The target is a BD-FAE-like domain-containing protein from Enterococcus.

Target sequence: MKILPITMEDTQNKLTVHAMGYVMDTIPEIDPNRRRPAIIICPGGGYHRLSPRESEPVAIQMLALGYQAFILQYSVDAESFYPKQLFQLAHLIRYVRQHAMEFTVDPEKIVVAGFSAVGHLT

Starting antibody Fv, numbered sequentially along each chain: VH: QVQLVQSGAEVKKPGASVKVSCKASGYTSLYYAFEWVRQAPRQGLEWMGEIYFGINVIRLNQKFKDRVTMTRDTSTSTVYMELSSLRSEDTAVYYCARENGENGGLYWGQGTLVTVSS VL: DIVMTQTPLSLSVTPGQPASISCRSSQSLVDSNGKTFLYWYLHKPGQPPQLLIYEASNAASGVPDRFSGSGSGTDFTLKISRVEAEDVGVYYCMQDTLSPITFGGGTKVEIK

A model of the two together, with the target as the first chain:
Amino acid sequence: MKILPITMEDTQNKLTVHAMGYVMDTIPEIDPNRRRPAIIICPGGGYHRLSPRESEPVAIQMLALGYQAFILQYSVDAESFYPKQLFQLAHLIRYVRQHAMEFTVDPEKIVVAGFSAVGHLT
Amino acid sequence: QVQLVQSGAEVKKPGASVKVSCKASGYTSLYYAFEWVRQAPRQGLEWMGEIYFGINVIRLNQKFKDRVTMTRDTSTSTVYMELSSLRSEDTAVYYCARENGENGGLYWGQGTLVTVSS
Amino acid sequence: DIVMTQTPLSLSVTPGQPASISCRSSQSLVDSNGKTFLYWYLHKPGQPPQLLIYEASNAASGVPDRFSGSGSGTDFTLKISRVEAEDVGVYYCMQDTLSPITFGGGTKVEIK
Repeated sequence: MKILPITMEDTQNKLTVHAMGYVMDTIPEIDPNRRRPAIIICPGGGYHRLSPRESEPVAIQMLALGYQAFILQYSVDAESFYPKQLFQLAHLIRYVRQHAMEFTVDPEKIVVAGFSAVGHLT
Repeated sequence: QVQLVQSGAEVKKPGASVKVSCKASGYTSLYYAFEWVRQAPRQGLEWMGEIYFGINVIRLNQKFKDRVTMTRDTSTSTVYMELSSLRSEDTAVYYCARENGENGGLYWGQGTLVTVSS
Repeated sequence: DIVMTQTPLSLSVTPGQPASISCRSSQSLVDSNGKTFLYWYLHKPGQPPQLLIYEASNAASGVPDRFSGSGSGTDFTLKISRVEAEDVGVYYCMQDTLSPITFGGGTKVEIK
């Protein structure tokens, strides 16, 4: 298992987007070509920032269910709240898909959790 | 492998609008981004914007922000780009494209020629 | 936005001779995972752009061995070891490391 800090630059909106990846490696003796679904976890629908420590147990549970897990780490400054949260999600989706080979992710099987009743997504 | 099929060529007068469609086949994920790119005669490729199909997140080139609308229809796997207040300099081939999940390159539609003339 | 500068603007090449196209970005295209999403496309009249090279140096499926890509950071090169008549068209570099995507201005390749 690898724990990977992720940063992404959005030059149009002048944002740096942060996430944490929880990635299981393949076991070559069992299946060297295994591709896992990915789950992107968006903690806090009330614009509260959750620490990676608070979100990490959820990511670990998703690994056990066979997912690669990625936690979106919302910016805490006022300009990074709504609507820029949608752009942050979009960036992480694209990043995970671009690195699907390196993360052993099936790019056709990306799901998002945690954006619930805020009226933005999911 | 995805295949993108665009609507046919259009001839428009200045001040009108045009709506180009792009139908995707062969994919199962709702989270792909679709790109819209145009090429005017004797010009390079120009990015117009993108739409994330499943989450309906839209990002536009500021040049076009007030004249471009991007929409999608999840039931038909189709994305749309509408350009309003057409000018002669909007004469171009308009392409849709989608991310390639394996290498991050683009799968391109066949292009749609839009001609704006008096 | 990241500016992509291609040189030359055009090439006139005798068949069988090599060609080299340069692409330079206004910033490094290396992302936080050490990957570079730099692409080369060939655009022929009446056809959509065709992917030649992905991630700076990897040939796409079905692309002839005479095409190769190299470079890193901000400086990238597409080489055609022996230009053939079917290679005529406009070559574009594209980056997708830094949002939004941006294209080079294109390099027209034609046969003498």

All structures and changes in binding described here come from computation, not from measurement.

The first variant, heavy-chain I55L, is predicted to weaken binding, so the starting design remains the template. Ile55, in CDR-H2, rests against the target's Leu89. Leucine is just as hydrophobic but branches differently, so shape may matter here, although the variant's modelled position is too uncertain to confirm this.

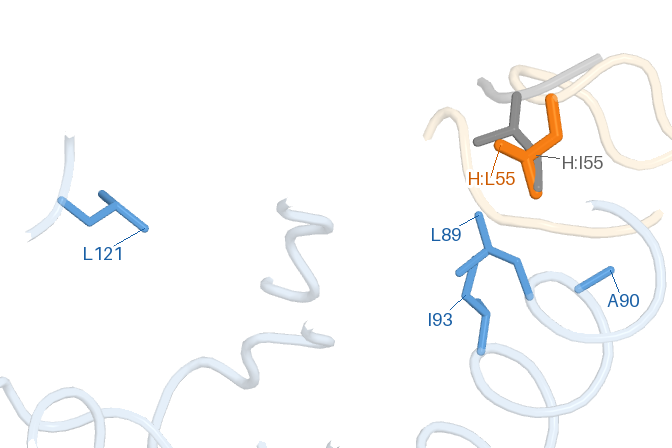
Heavy-chain I55L near target Leu89, Ala90 and Ile93, with the old side chain in gray, the new one in orange and target residues in blue. Dashes in these pictures mark polar contacts in a single prediction; only those that persist from model to model count as bonds in the text.

Light-chain F37K leaves predicted affinity about the same and is not kept. In CDR-L1, Phe37 lies against target Gln98 and His99, and lysine hydrogen-bonds to both instead. Nearby, light-chain Asp31 and Ser32 lose hydrogen bonds, so gains and losses may cancel.

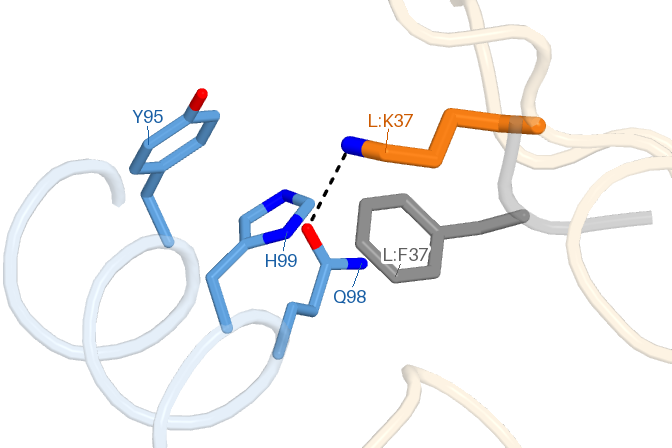
Light-chain F37K with target Tyr95, Gln98 and His99.

Heavy-chain Y52N is predicted to destabilize the complex severely. The CDR-H2 tyrosine covers Ala90 on a target helix and hydrogen-bonds to its backbone. No reliable structure emerges with asparagine, which is probably too small and polar to replace the ring.

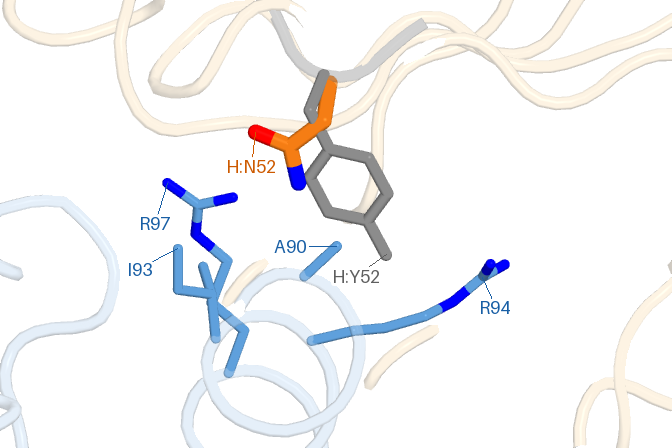
Heavy-chain Y52N beside target Ala90, Ile93, Arg94 and Arg97.

With heavy-chain S29F/G101A, predicted affinity decreases. Ser29 in CDR-H1 only grazes target Glu108, while Gly101 in CDR-H3 brushes target Arg97, Ala100 and Pro107. Both replacements add bulk, but the new contacts are uncertain and neither can be blamed individually.

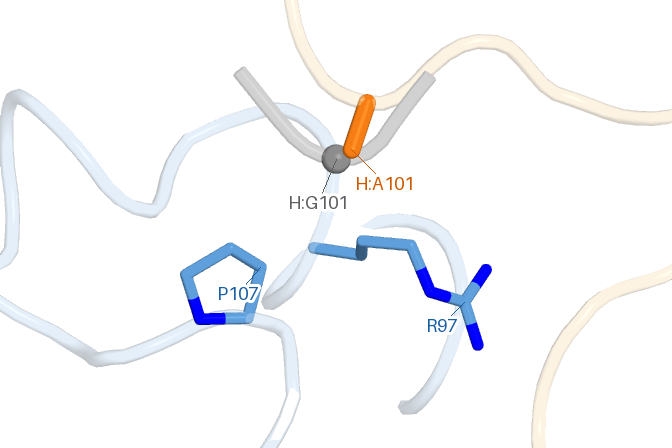
Heavy-chain G101A near target Arg97 and Pro107.

The light-chain replacement K35H is predicted to weaken binding sharply. Lys35, in CDR-L1, runs along target His99 and forms a salt bridge with Glu102. The variant cannot be placed with confidence, but histidine is shorter and mostly neutral, making it an unlikely partner for that glutamate.

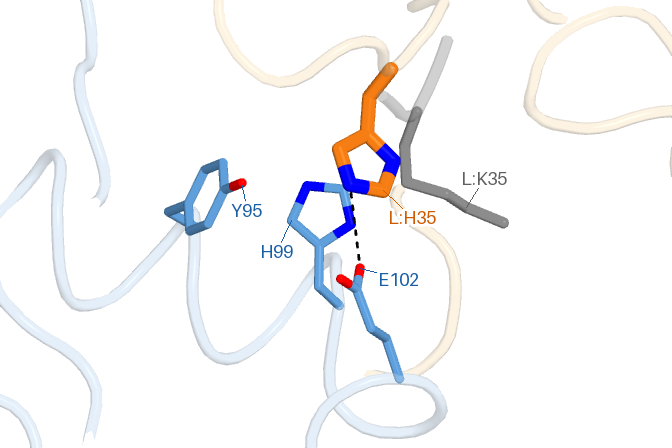
Light-chain K35H with target Tyr95, His99 and Glu102.

Heavy-chain E35R makes little difference to predicted affinity, and the template stays. Glu35, in CDR-H1, forms a salt bridge with target Arg94. Arginine puts a like charge there, and heavy-chain Glu50 loses its own bridge too. New hydrogen bonds to Arg94 from light-chain Ser99 and the Asp96 backbone may compensate.

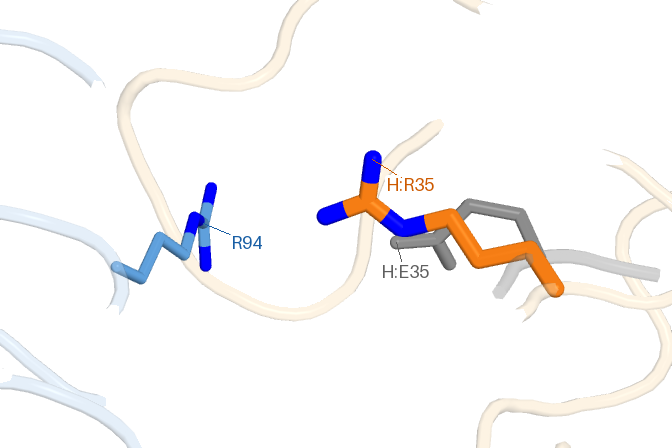
Heavy-chain E35R next to target Arg94.

Predicted affinity decreases steeply with light-chain F37V. The phenylalanine ring that met target Gln98 and His99 is gone, and no dependable arrangement is found. Since lysine is tolerated here, the likely problem is valine's short reach more than the loss of aromaticity.

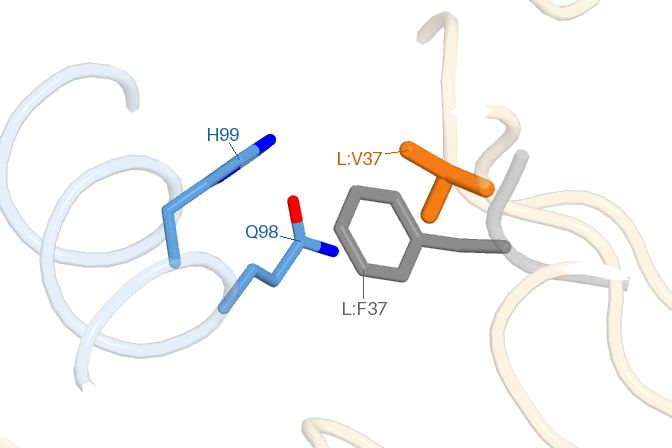
Light-chain F37V beside target Gln98 and His99.

Heavy-chain Y52H is predicted to weaken binding greatly. Histidine keeps an aromatic ring, but a smaller and more polar one, which may cover target Ala90 less well than tyrosine does. Its own contacts cannot be assigned reliably.

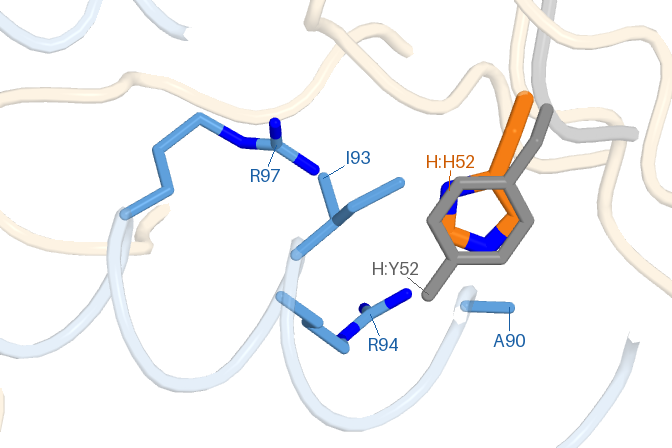
Heavy-chain Y52H overlaid on the template's pose, with target Ala90, Ile93, Arg94 and Arg97.

Light-chain S99M is predicted to destabilize the complex substantially. In CDR-L3, Ser99 uses its backbone to hydrogen-bond with target Thr11. Methionine could in principle do the same, so these bonds do not explain the result. Its longer side chain might displace the loop, but the variant's geometry is uncertain.

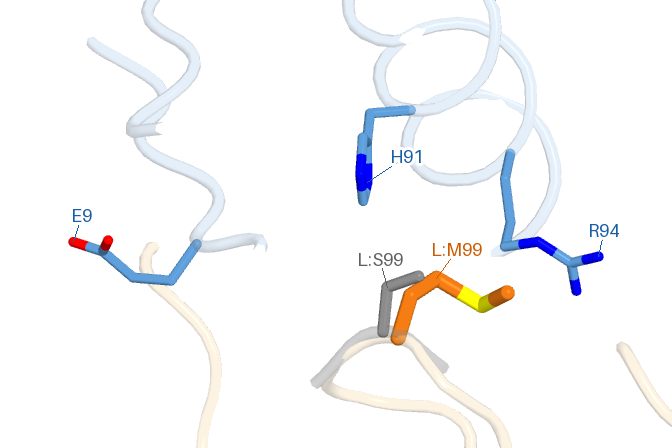
Light-chain S99M near target Glu9, His91 and Arg94.

For heavy-chain Y52F/I55N, predicted affinity decreases by a wide margin. Position 52 loses the hydroxyl available to bond with the backbone of target Ala90, and position 55 turns polar where it touched target Leu89. Either could matter, and there is no trustworthy structure to consult.

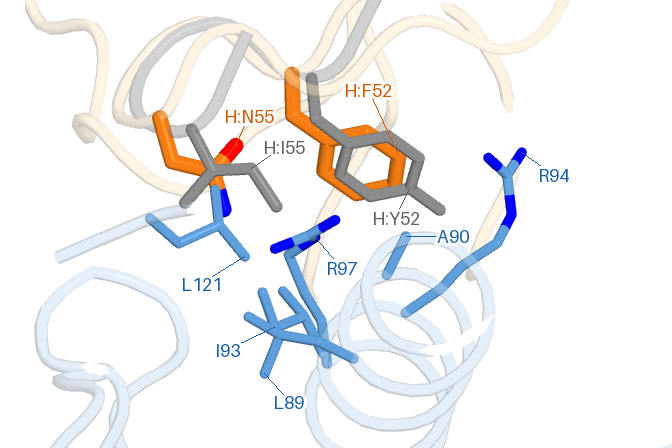
Heavy-chain Y52F/I55N overlaid on the template's pose, with target Leu89, Ala90, Ile93 and Arg94.

Heavy-chain G54A/light-chain D96F is predicted to stabilize the complex and becomes the template. Heavy-chain position 54 makes no lasting target contact before or after. In CDR-L3, Phe96 gives up aspartate's salt bridge to target Arg94 and its side-chain hydrogen bond to Gln98, keeps the backbone bond to Gln98, and lays its ring against Arg94. Aromatic rings often pair well with arginine, which may help here. Heavy-chain Arg98 also gains a salt bridge to target Glu108, though some contacts elsewhere are lost. The credit belongs to the pair of replacements.

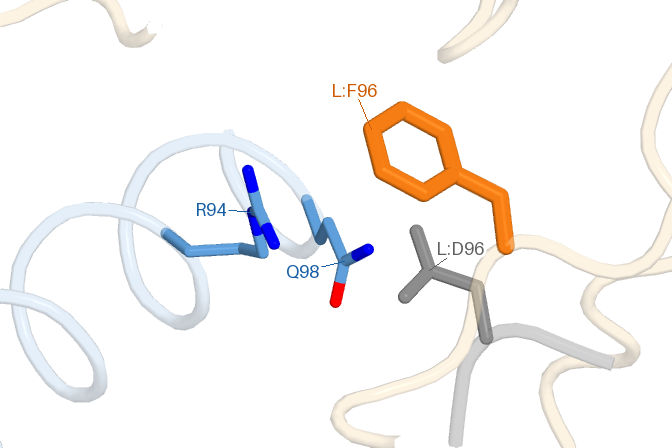
Light-chain D96F with target Arg94 and Gln98.

On this template, heavy-chain E50R/R59K is predicted to weaken binding drastically. In CDR-H2, Glu50 forms a salt bridge with target Arg94, while Arg59 already holds a positive charge close to it. The variant has no well-defined placement, but making both positions basic may crowd too much positive charge around that arginine.

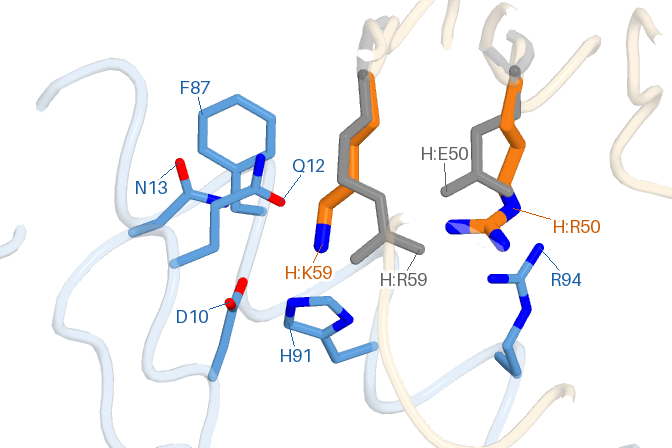
Heavy-chain E50R/R59K overlaid on the template's pose, with target Asp10, Phe87, His91 and Arg94.

Predicted affinity increases with heavy-chain Y52W, which is carried forward. In the template, tyrosine touches target Ala90 and hydrogen-bonds to its backbone and to Arg94. Tryptophan drops those bonds but spreads across Ala90, Ile93 and Arg94. Together with the asparagine and histidine results, this suggests that broad coverage of the helix matters more than the hydroxyl.

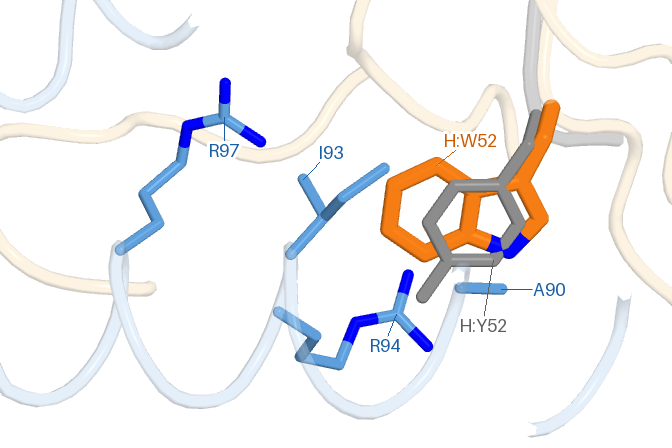
Heavy-chain Y52W beside target Ala90, Ile93, Arg94 and Arg97.

Light-chain D31N/F96L is predicted to destabilize the complex and is set aside. Asn31, in CDR-L1, preserves aspartate's hydrogen bond to target His99. Leu96 keeps the backbone bond to target Gln98 but no longer presses against Arg94. Light-chain Lys35 also loses its hold on target His99 and Glu102, so the cost could arise in either loop.

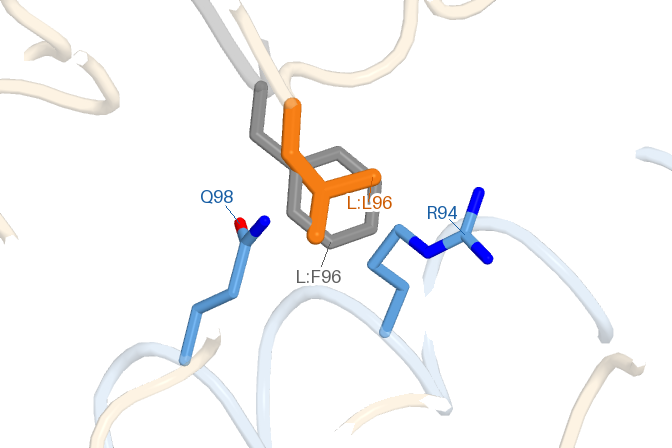
Light-chain F96L with target Arg94 and Gln98.

Predicted binding is essentially unchanged by heavy-chain Y32F, and the template keeps its tyrosine. This CDR-H1 ring still sits against target Arg97 and Glu108, but the hydrogen bonds to Glu108 and the Pro107 backbone disappear. The hydroxyl seems dispensable, although added packing by light-chain Asn33 and Leu98 may offset its loss.

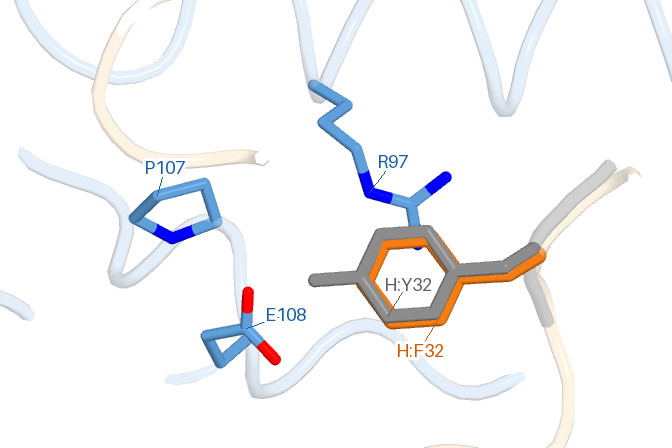
Heavy-chain Y32F near target Arg97, Pro107 and Glu108.

Heavy-chain Y32N/light-chain F96A brings a large decrease in predicted affinity. It removes the ring lying against target Arg97 and Glu108 and the ring lying against Arg94, and no convincing complex is modelled. Lost aromatic packing is a plausible cause, though each replacement's share is unknown.

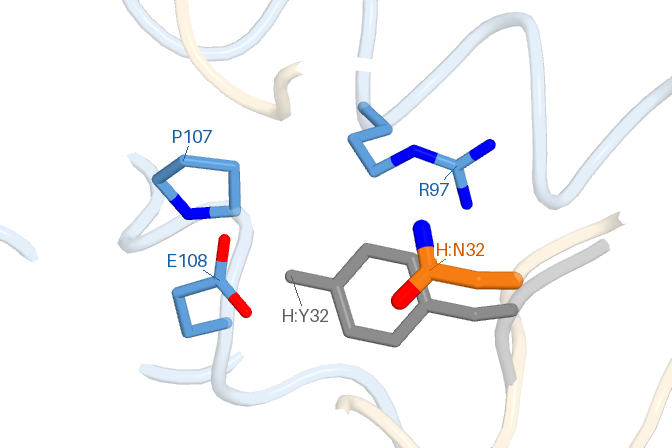
Heavy-chain Y32N near target Arg97, Pro107 and Glu108.

Light-chain P100S is predicted to strengthen binding and joins the template. Pro100, in CDR-L3, leans on target Gln12, which serine only skims. The gains appear elsewhere: light-chain Asp1 hydrogen-bonds to Gln12, and light-chain Leu98 settles against target Arg94 and Tyr95. Removing the rigid proline may let the loop and its neighbours fit more closely.

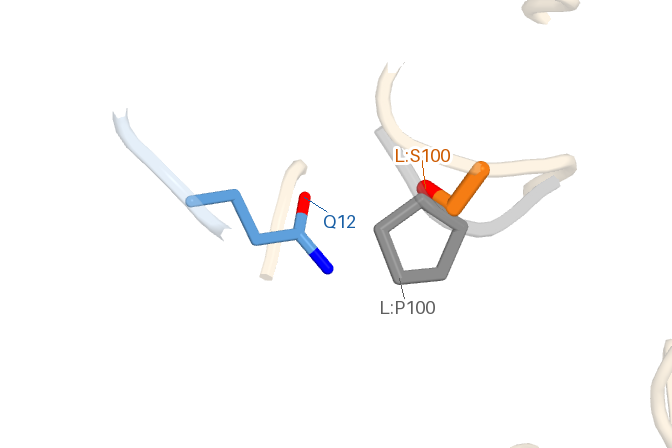
Light-chain P100S next to target Gln12.

The best design combines heavy-chain G54A/Y52W with light-chain D96F/P100S, and its predicted binding is far stronger than that of the start.

Final sequence: VH: QVQLVQSGAEVKKPGASVKVSCKASGYTSLYYAFEWVRQAPRQGLEWMGEIWFAINVIRLNQKFKDRVTMTRDTSTSTVYMELSSLRSEDTAVYYCARENGENGGLYWGQGTLVTVSS VL: DIVMTQTPLSLSVTPGQPASISCRSSQSLVDSNGKTFLYWYLHKPGQPPQLLIYEASNAASGVPDRFSGSGSGTDFTLKISRVEAEDVGVYYCMQFTLSSITFGGGTKVEIK

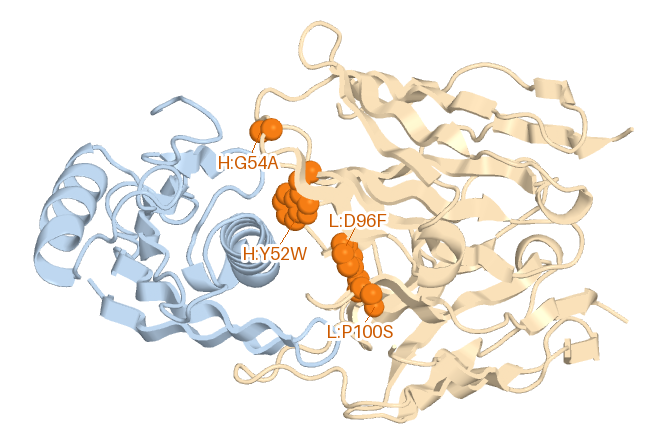
The whole final complex, with the target in pale blue, the binder in pale orange and side chains that differ from the start as orange spheres.

Against this target, the predictions favor aromatic packing along the helical stretch from Ala90 to Arg97. That means tryptophan at heavy-chain 52 over target Ala90, Ile93 and Arg94, tyrosine or phenylalanine at heavy-chain 32 against target Arg97 and Glu108, and probably phenylalanine at light-chain 96 against target Arg94. Around this core, they favor isoleucine at heavy-chain 55 by target Leu89, lysine at light-chain 35 for target Glu102, and a side chain at light-chain 37 long enough to reach target Gln98 and His99. Serine suits light-chain 99 and 100.

The predictions argue against shrinking the contact rings, putting methionine at light-chain 99, or pairing arginine at heavy-chain 50 with lysine at 59. Individual hydrogen bonds, and even salt bridges to target Arg94, appear negotiable when other contacts take their place.